# Designing a minibinder for holo-[acyl-carrier-protein] synthase

A tryptophan, set in a helix beside an arginine, is the landmark of this site on bacterial holo-[acyl-carrier-protein] synthase. Our binder is 66 residues long.

Target sequence: MILGLGIDLVHIPRVEKAVNRWGEKFLSRVFTSEECSYCLKHKQPAQGLALRFAAKEACSKALGTGMRLGVTWRQMAIAHEPSGKPVLHLSGSALKKATDLGANNWHVSLSHEGEYATAVVIMSGQLVSERKGRSDTILN

Starting binder: QTARERRREDFLELFEFFAEYEGFEDAVRIALEILFADDGDEDADGDFNLSEEEYEEYYQLALELV

This is the structural model for those sequences.
Amino acid sequence: MILGLGIDLVHIPRVEKAVNRWGEKFLSRVFTSEECSYCLKHKQPAQGLALRFAAKEACSKALGTGMRLGVTWRQMAIAHEPSGKPVLHLSGSALKKATDLGANNWHVSLSHEGEYATAVVIMSGQLVSERKGRSDTILN
Amino acid sequence: QTARERRREDFLELFEFFAEYEGFEDAVRIALEILFADDGDEDADGDFNLSEEEYEEYYQLALELV
């Protein structure tokens, strides 16, 4: 069951400008140390950073909170499986909000073209009656 | 260019960046948190080393941009 959906589109040069102008003040507010280390190793670090910013914004939309109620960018981290597949990790208030929605799984997809980065986030879970595991009452 | 002028320009650039994604009030707050927060993870309880008058000045500056 889809419990939340968010999409966001980010202009990569705008993120690059923010990074160039404010450096660590901007980076440390928005990205985890691991995200920064991963992106800054690449020839175009702004592309990877913009993709992650879009994912965090998409996630905040899927949660229905925005960056409010204790939800922060660093609580929504993008990592990668060895295959290169992006994975969304939630912590703190972001995880709590996802759980409060009834979500037990979340999915992220990233894409970029030209000067734009985009992300989609889906929050998924089971119906309340199935989530409680009432199989002992349902079976009869 | 004075330090005050640079801070006002930096605020407007950060505000414009976050205003694309957040509401007006949140974009003002986030921009000021980035510019004036002491050590990143310290919660200053709405005191970003700014007086109420300084906060209002930035707020009015953002209003003129929109």

That tryptophan is target W22, and at the outset D10, E13 and L14 of the binder's first helix gather around it. Binder F17, F18 and Y21 meet target aromatics, while the second helix runs past target K25 and R29.

Every structure and outcome here is computed, and none has been checked by experiment. Each step modifies the parent sequence, meaning the best design so far.

## 1. I34V+D39P

Q: Is I34V+D39P an upgrade over the parent sequence for binding?

A: Yes, it's a predicted upgrade, and both substitutions carry forward. In helix 2, the smaller V34 keeps target K25 and R29 but loses F26. Loop residue 39, previously without steady contact, now grazes target S28. Elsewhere, binder E42 gains a salt bridge to target R74, binder R29 hydrogen-bonds to the target M67 backbone, and binder E13 loses its bridge to target K17. The benefit may be indirect.

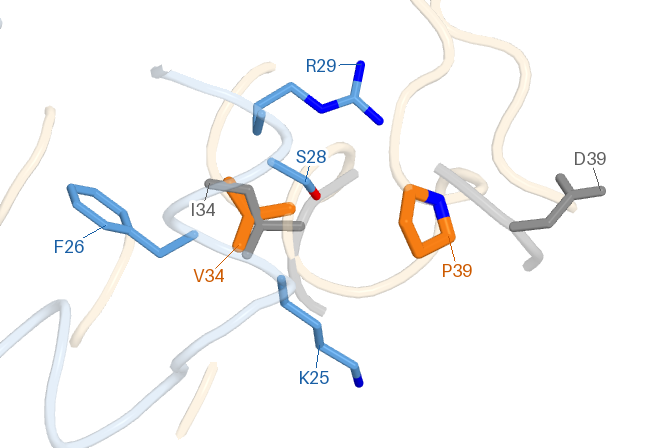
I34V+D39P near target K25, F26, S28 and R29, with old side chains gray, new ones orange and target residues blue. These views use one predicted model apiece and draw its polar contacts as dashes; only those that persist from model to model count as bonds in the text.

## 2. E42T+D45E

Q: What does E42T+D45E do to affinity for the target?

A: It leaves predicted affinity about unchanged, so the parent sequence stays. In the binder loop, T42 still rests against target R74, with a hydrogen bond replacing the salt bridge. E45 only brushes target residues 67 to 70. One polar contact may be standing in for another.

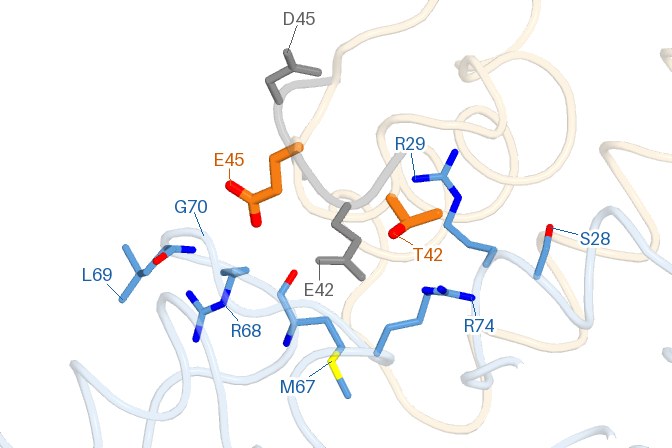
E42T+D45E with target R29, M67, R68 and R74 among the residues drawn.

## 3. F18Y+R29T

Q: Up, down, or flat: binding after F18Y+R29T?

A: Far down, by prediction, and the binder can no longer be placed reliably. In the parent sequence, F18 nestles among target F26, F53 and W73, and binder R29 bonds to the target M67 backbone. A hydroxyl may be costly in that nonpolar cluster, but either substitution could be responsible.

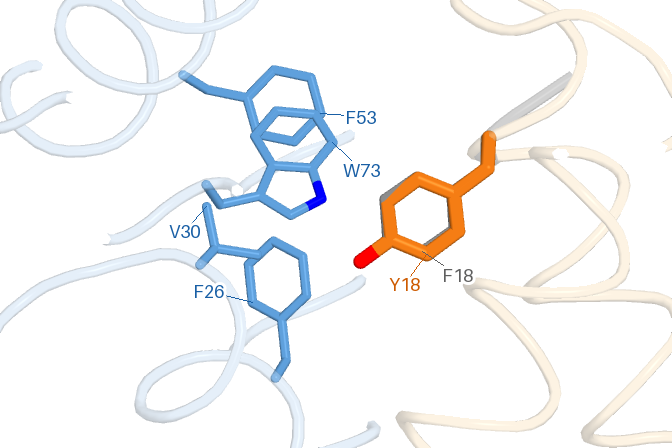
F18Y with target F26, V30, F53 and W73.

## 4. R29W+A37D

Q: Is R29W+A37D an upgrade for binding?

A: No, it's a predicted downgrade, with no dependable bound arrangement to inspect. Tryptophan replaces the helix 2 arginine that reaches the target M67 backbone, and aspartate adds charge where loop residue A37 skims target R29. Either the bulk or the charge might disturb the fit.

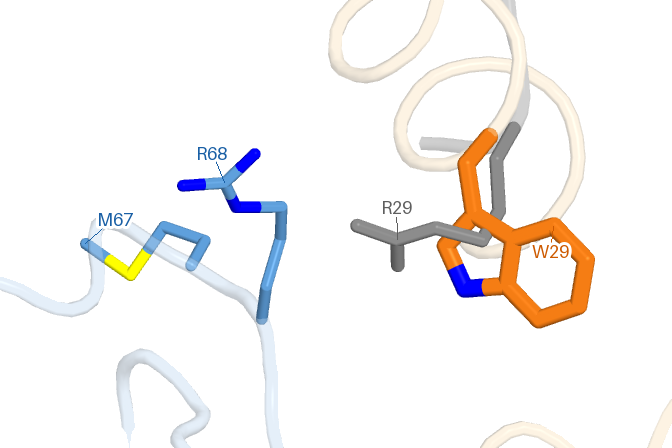
Binder R29W with target M67 and R68.

## 5. F18M+E42T

Q: Tell me, what does F18M+E42T do to affinity?

A: It lowers computed affinity and leaves the binder's placement uncertain. E42T removes the charge facing target R74, but it is tolerated in step 2, so suspicion falls on F18M. Methionine is hydrophobic, yet its flexible chain may replace a flat ring poorly among target F26, F53 and W73.

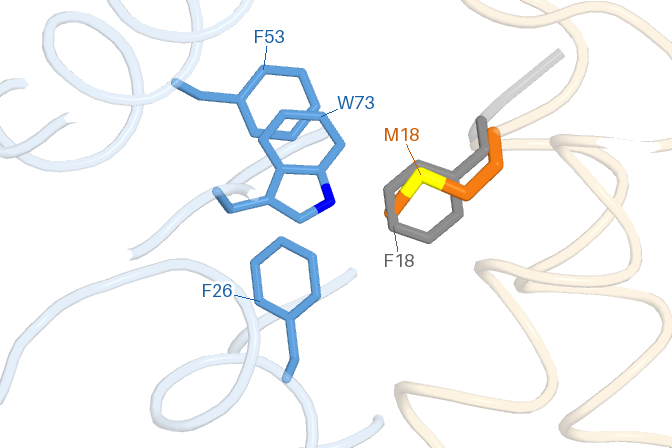
F18M with target F26, F53 and W73.

## 6. E22I+A44P

Q: Does binding go up, go down, or stay flat after E22I+A44P?

A: Up, in the prediction, and this becomes the parent sequence. Binder E22, in the loop after helix 1, sits near the like charge of target E57. Isoleucine removes that pairing and leans on target W73, while the new loop proline lightly meets target R29. Binder F18 also gains target V30, and binder D26 trades its bridge to target R68 for contact with M67. Less repulsion and more nonpolar contact plausibly help, though neither substitution is tested alone.

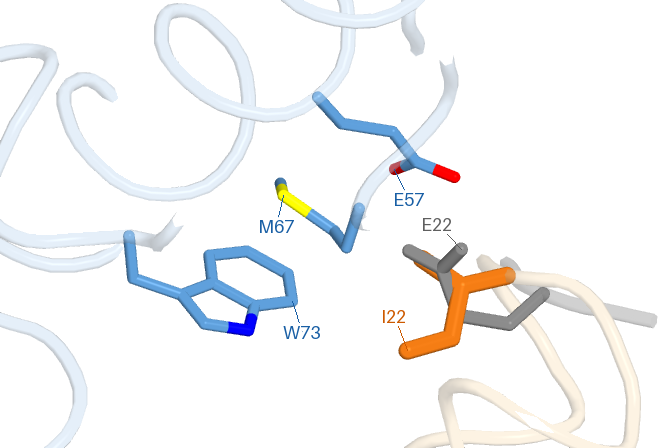
E22I with target E57, M67 and W73.

## 7. F18Q+D38N

Q: Is F18Q+D38N an upgrade over the parent sequence?

A: No, it's a large predicted downgrade, and no trustworthy complex emerges. Binder F18 lies among target F26, V30, F53 and W73, where a polar amide would probably lack partners. Loop residue D38 holds target R29 through a backbone hydrogen bond, which asparagine could in principle keep, so F18Q is the likelier cause.

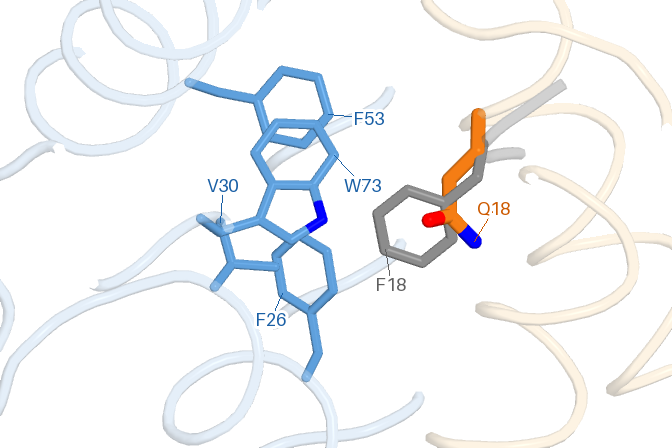
F18Q with target F26, V30, F53 and W73.

## 8. E42T+G46P

Q: What does E42T+G46P do to affinity?

A: It raises modelled affinity, and both loop substitutions are kept. T42 gives up the salt bridge and only grazes target R74, while P46 makes a faint new contact with target R29. Binder Y21 settles against target R14, and binder E33 loses its bridge to target R29. Proline may stiffen the loop usefully, but the parent sequence has changed since the earlier E42T steps, so credit remains shared.

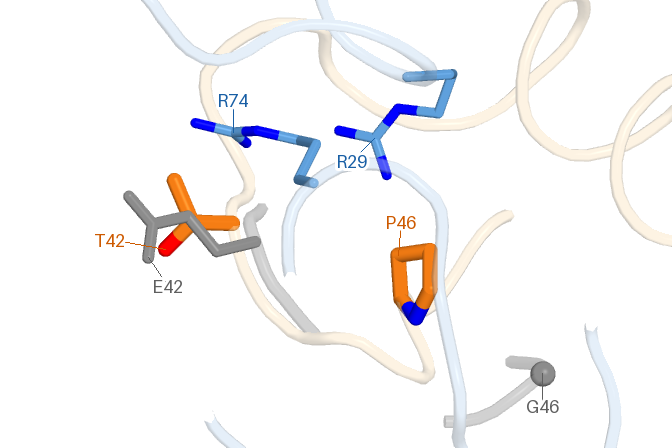
E42T+G46P with target R29 and R74.

## 9. Y21I+E33I

Q: Up, down, or flat: binding after Y21I+E33I?

A: Predicted binding goes far down, and the binder shifts. In helix 1, I21 touches target V10, R14 and F53 but lacks tyrosine's hydrogen bond to R14. In helix 2, I33 keeps target R29 and adds W73. Despite other new contacts, binder F17 leaves target F26 and F53, and binder D10 loses its bridge to target R21. The added hydrophobic contact seems not to repay those losses.

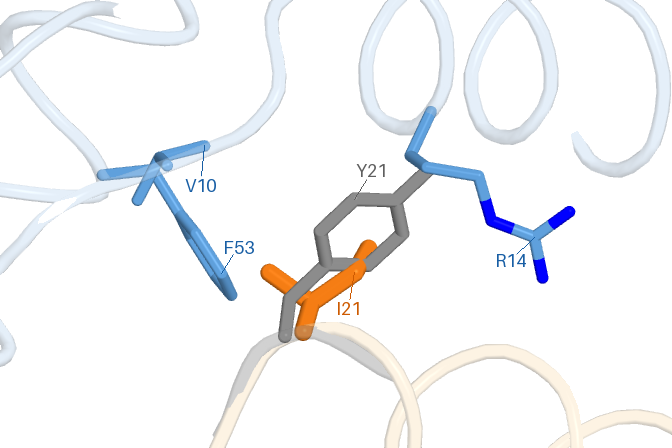
Y21I with target V10, R14 and F53, the old binder laid onto the new pose.

## 10. D41Y+D43E

Q: Is D41Y+D43E an upgrade for binding?

A: No, the prediction is a sideways move, and neither is kept. Loop position 41 retains its backbone hydrogen bond to target R29, which may explain its indifference to the side chain. Binder position 43 loses a glancing contact with the same arginine, while binder P44 gains target T72.

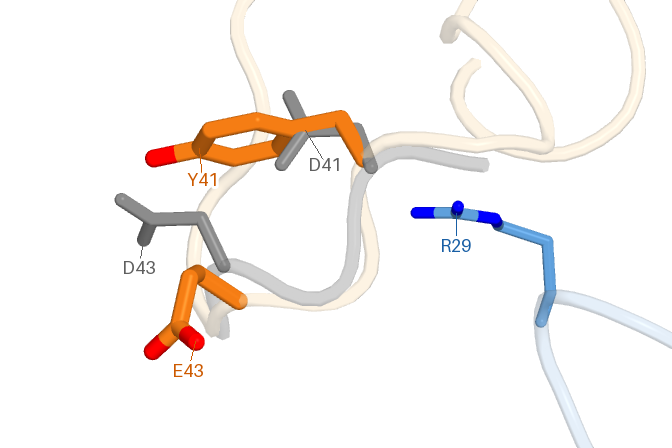
D41Y+D43E with target R29.

## 11. E13I+L14G

Q: Tell me, what does E13I+L14G do to affinity?

A: It lowers expected affinity sharply, leaving no reliable placement. Both original helix 1 residues cover target W22, and E13 also pairs with target R21. Isoleucine cannot form that salt bridge, while glycine removes a hydrophobic side chain and tends to loosen helices. Any of these could contribute.

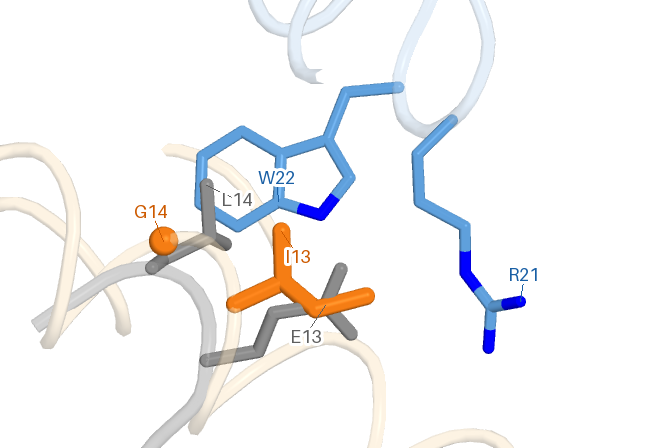
E13I+L14G with target R21 and W22.

## 12. E13Y+F17L

Q: Is binding up, down, or flat after E13Y+F17L?

A: Down, as modelled. Y13 keeps target W22 and reaches K17 and the R14 backbone, but forfeits the bridge to target R21. L17 keeps target R14, F26 and F53 while losing V15 and A18. Binder Y21 also lets go of target R14, which now pairs with binder E20. The lost bridge and the smaller side chain at 17 may both matter.

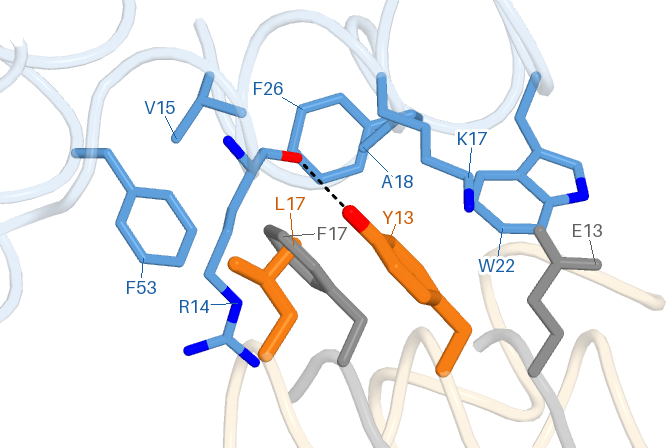
E13Y+F17L with target R14, V15, K17, A18, W22, F26 and F53.

## 13. A37E+P39Q

Q: Is A37E+P39Q an upgrade over the parent sequence?

A: No, it's a steep downgrade in predicted binding. Binder E37 and E33 both gain salt bridges to target R29, but Q39 loses proline's light contacts with target E24, S28 and R29. Also gone are binder D41's backbone bond to target R29, V34's contact with target F26, and Y21's packing against target R14. Loop shape may count for more here than extra charge pairs.

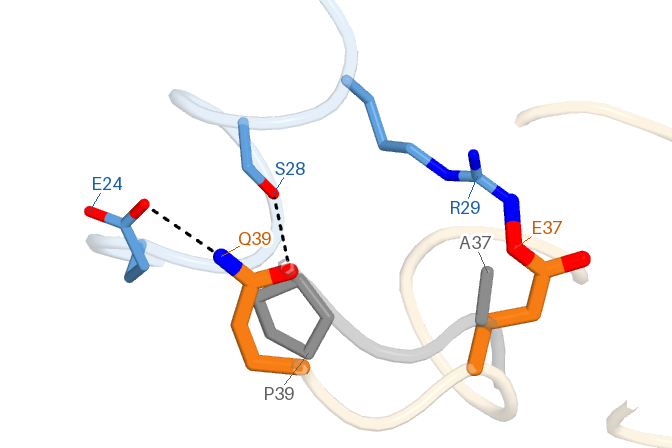
A37E+P39Q with target E24, S28 and R29.

## 14. E33Q+V34I

Q: What does E33Q+V34I do to affinity?

A: It leaves computed affinity roughly where it is, and the parent sequence stands. In helix 2, Q33 loosens its contact with target R29, while I34 meets target K25, F26 and R29 just as valine now does. Binder L35 loses a backbone bond to target K25 and binder T42 gains one to target R74, so small changes may cancel.

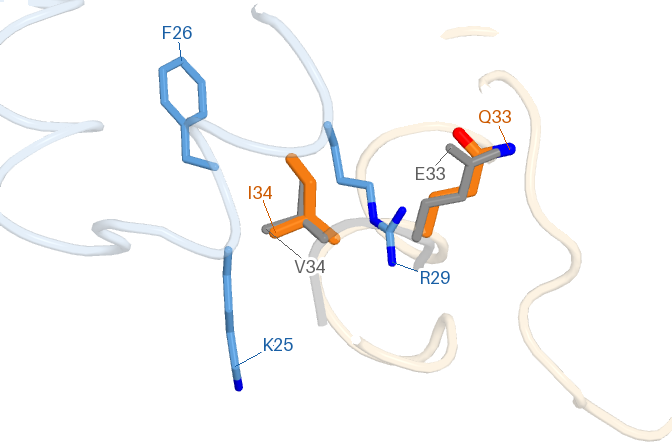
E33Q+V34I with target K25, F26 and R29.

## 15. E20Y+L35F

Q: Up, down, or flat: binding after E20Y+L35F?

A: Far down, by prediction. In helix 1, Y20 still lies against target R14 but offers no opposite charge. In helix 2, F35 keeps target W22 and loses the backbone bond to target K25, while binder Y21 loses target E57. That backbone bond also disappears in step 14 without net harm, so the contacts don't fully explain the drop.

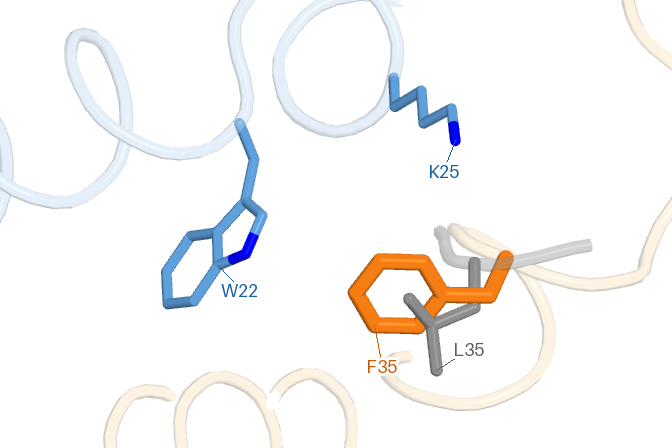
L35F with target W22 and K25.

## 16. E13Y+P39F

Q: Is E13Y+P39F an upgrade for binding?

A: No, it's a large predicted downgrade. Y13 again exchanges the bridge to target R21 for contacts with target K17 and the R14 backbone, and binder Y21 again loses its hydrogen bond to target R14. F39 presses against target E24 but lacks proline's rigidity. The echo of step 12 suggests that Y13 unsettles helix 1, and the loop change may add to the cost.

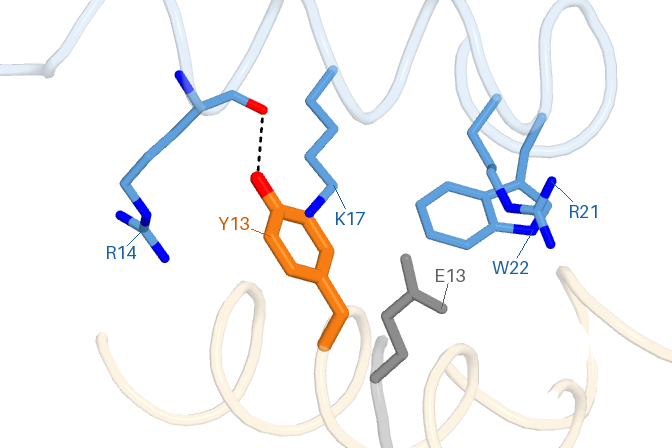
E13Y with target R14, K17, R21 and W22.

## 17. D43S+D45E

Q: Tell me, what does D43S+D45E do to affinity?

A: It raises predicted affinity, and both join the parent sequence. S43 skims target R29 just as aspartate does, and position 45 still has no lasting contact. The contacts don't explain the gain, though less charge crowding in this acidic loop is a possibility.

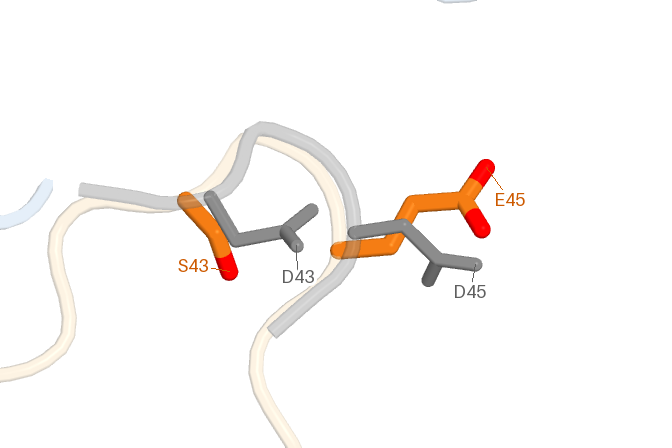
D43S+D45E, with no target residue close enough to draw.

## 18. F48L+Y59R

Q: Does binding go up, go down, or stay flat after F48L+Y59R?

A: Up, as computed, and both carry forward. Neither loop position 48 nor position 59 in helix 3 steadily touches the target, before or after. Binder E33 regains its salt bridge to target R29, so the effect may pass through the binder's own fold.

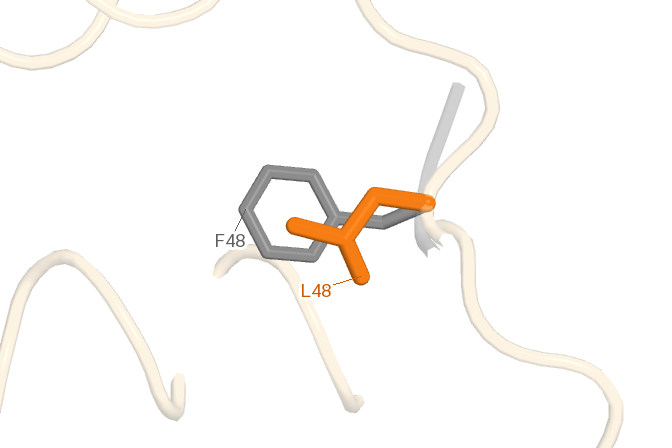
F48L, with no target residue near enough to show.

## 19. F18L+Y21K

Q: Is F18L+Y21K an upgrade over the parent sequence?

A: No, it's a severe downgrade in modelled binding. L18 retains target W73 but loses F26, V30 and F53. K21 leaves target R14 and F53 for a salt bridge to target D8 and a hydrogen bond to the target L9 backbone. These polar links apparently cannot replace the aromatic packing of helix 1.

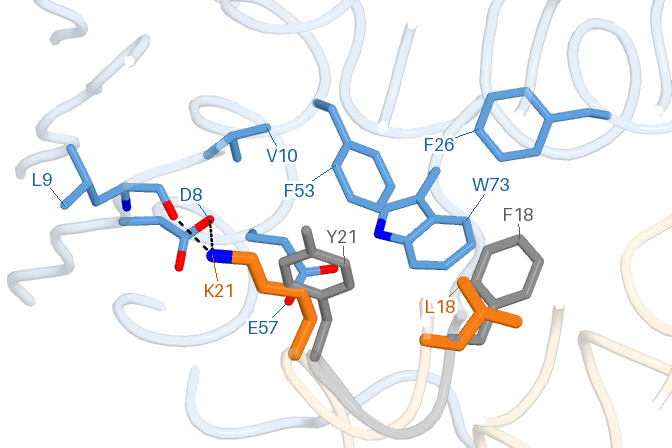
F18L+Y21K with target D8, L9, F26, F53 and W73 among the residues drawn.

## What this target wants

The best design comes from step 18 and is predicted to bind far better than the start. It carries E22I+I34V+D39P+E42T+D43S+A44P+D45E+G46P+F48L+Y59R.

Final binder: QTARERRREDFLELFEFFAEYIGFEDAVRIALEVLFADPGDTSPEPDLNLSEEEYEEYRQLALELV

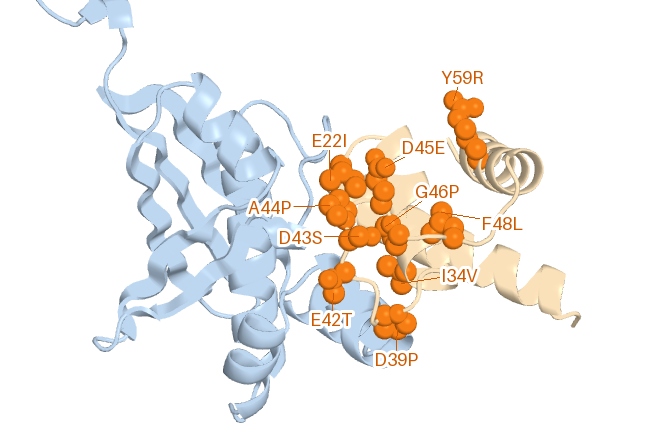
The final complex, with the target pale blue, the binder pale orange and side chains that differ from the start as orange spheres.

The predictions favor an aromatic face on helix 1: F17 against target R14, A18, F26 and F53; F18 among target F26, V30, F53 and W73; and Y21 on target F53, hydrogen-bonded to R14. Every step replacing one of these fares worse, though always with a second substitution alongside. Nearby, they favor acidic D10 and E13 opposite target R21, L14 against target W22, and a hydrophobic residue at binder position 22, facing target M67 and W73.

Along helix 2, valine or isoleucine at 34 suits target K25, F26 and R29. Binder E33 pairs with target R29, although that bridge appears dispensable. In the following loop, the favored designs carry prolines at 39, 44 and 46 and a backbone hydrogen bond from position 41 to target R29.

The predictions argue against an acid beside target E57, against stripping the side chains around target W22, and against giving up the aromatic rings or P39 in exchange for new salt bridges.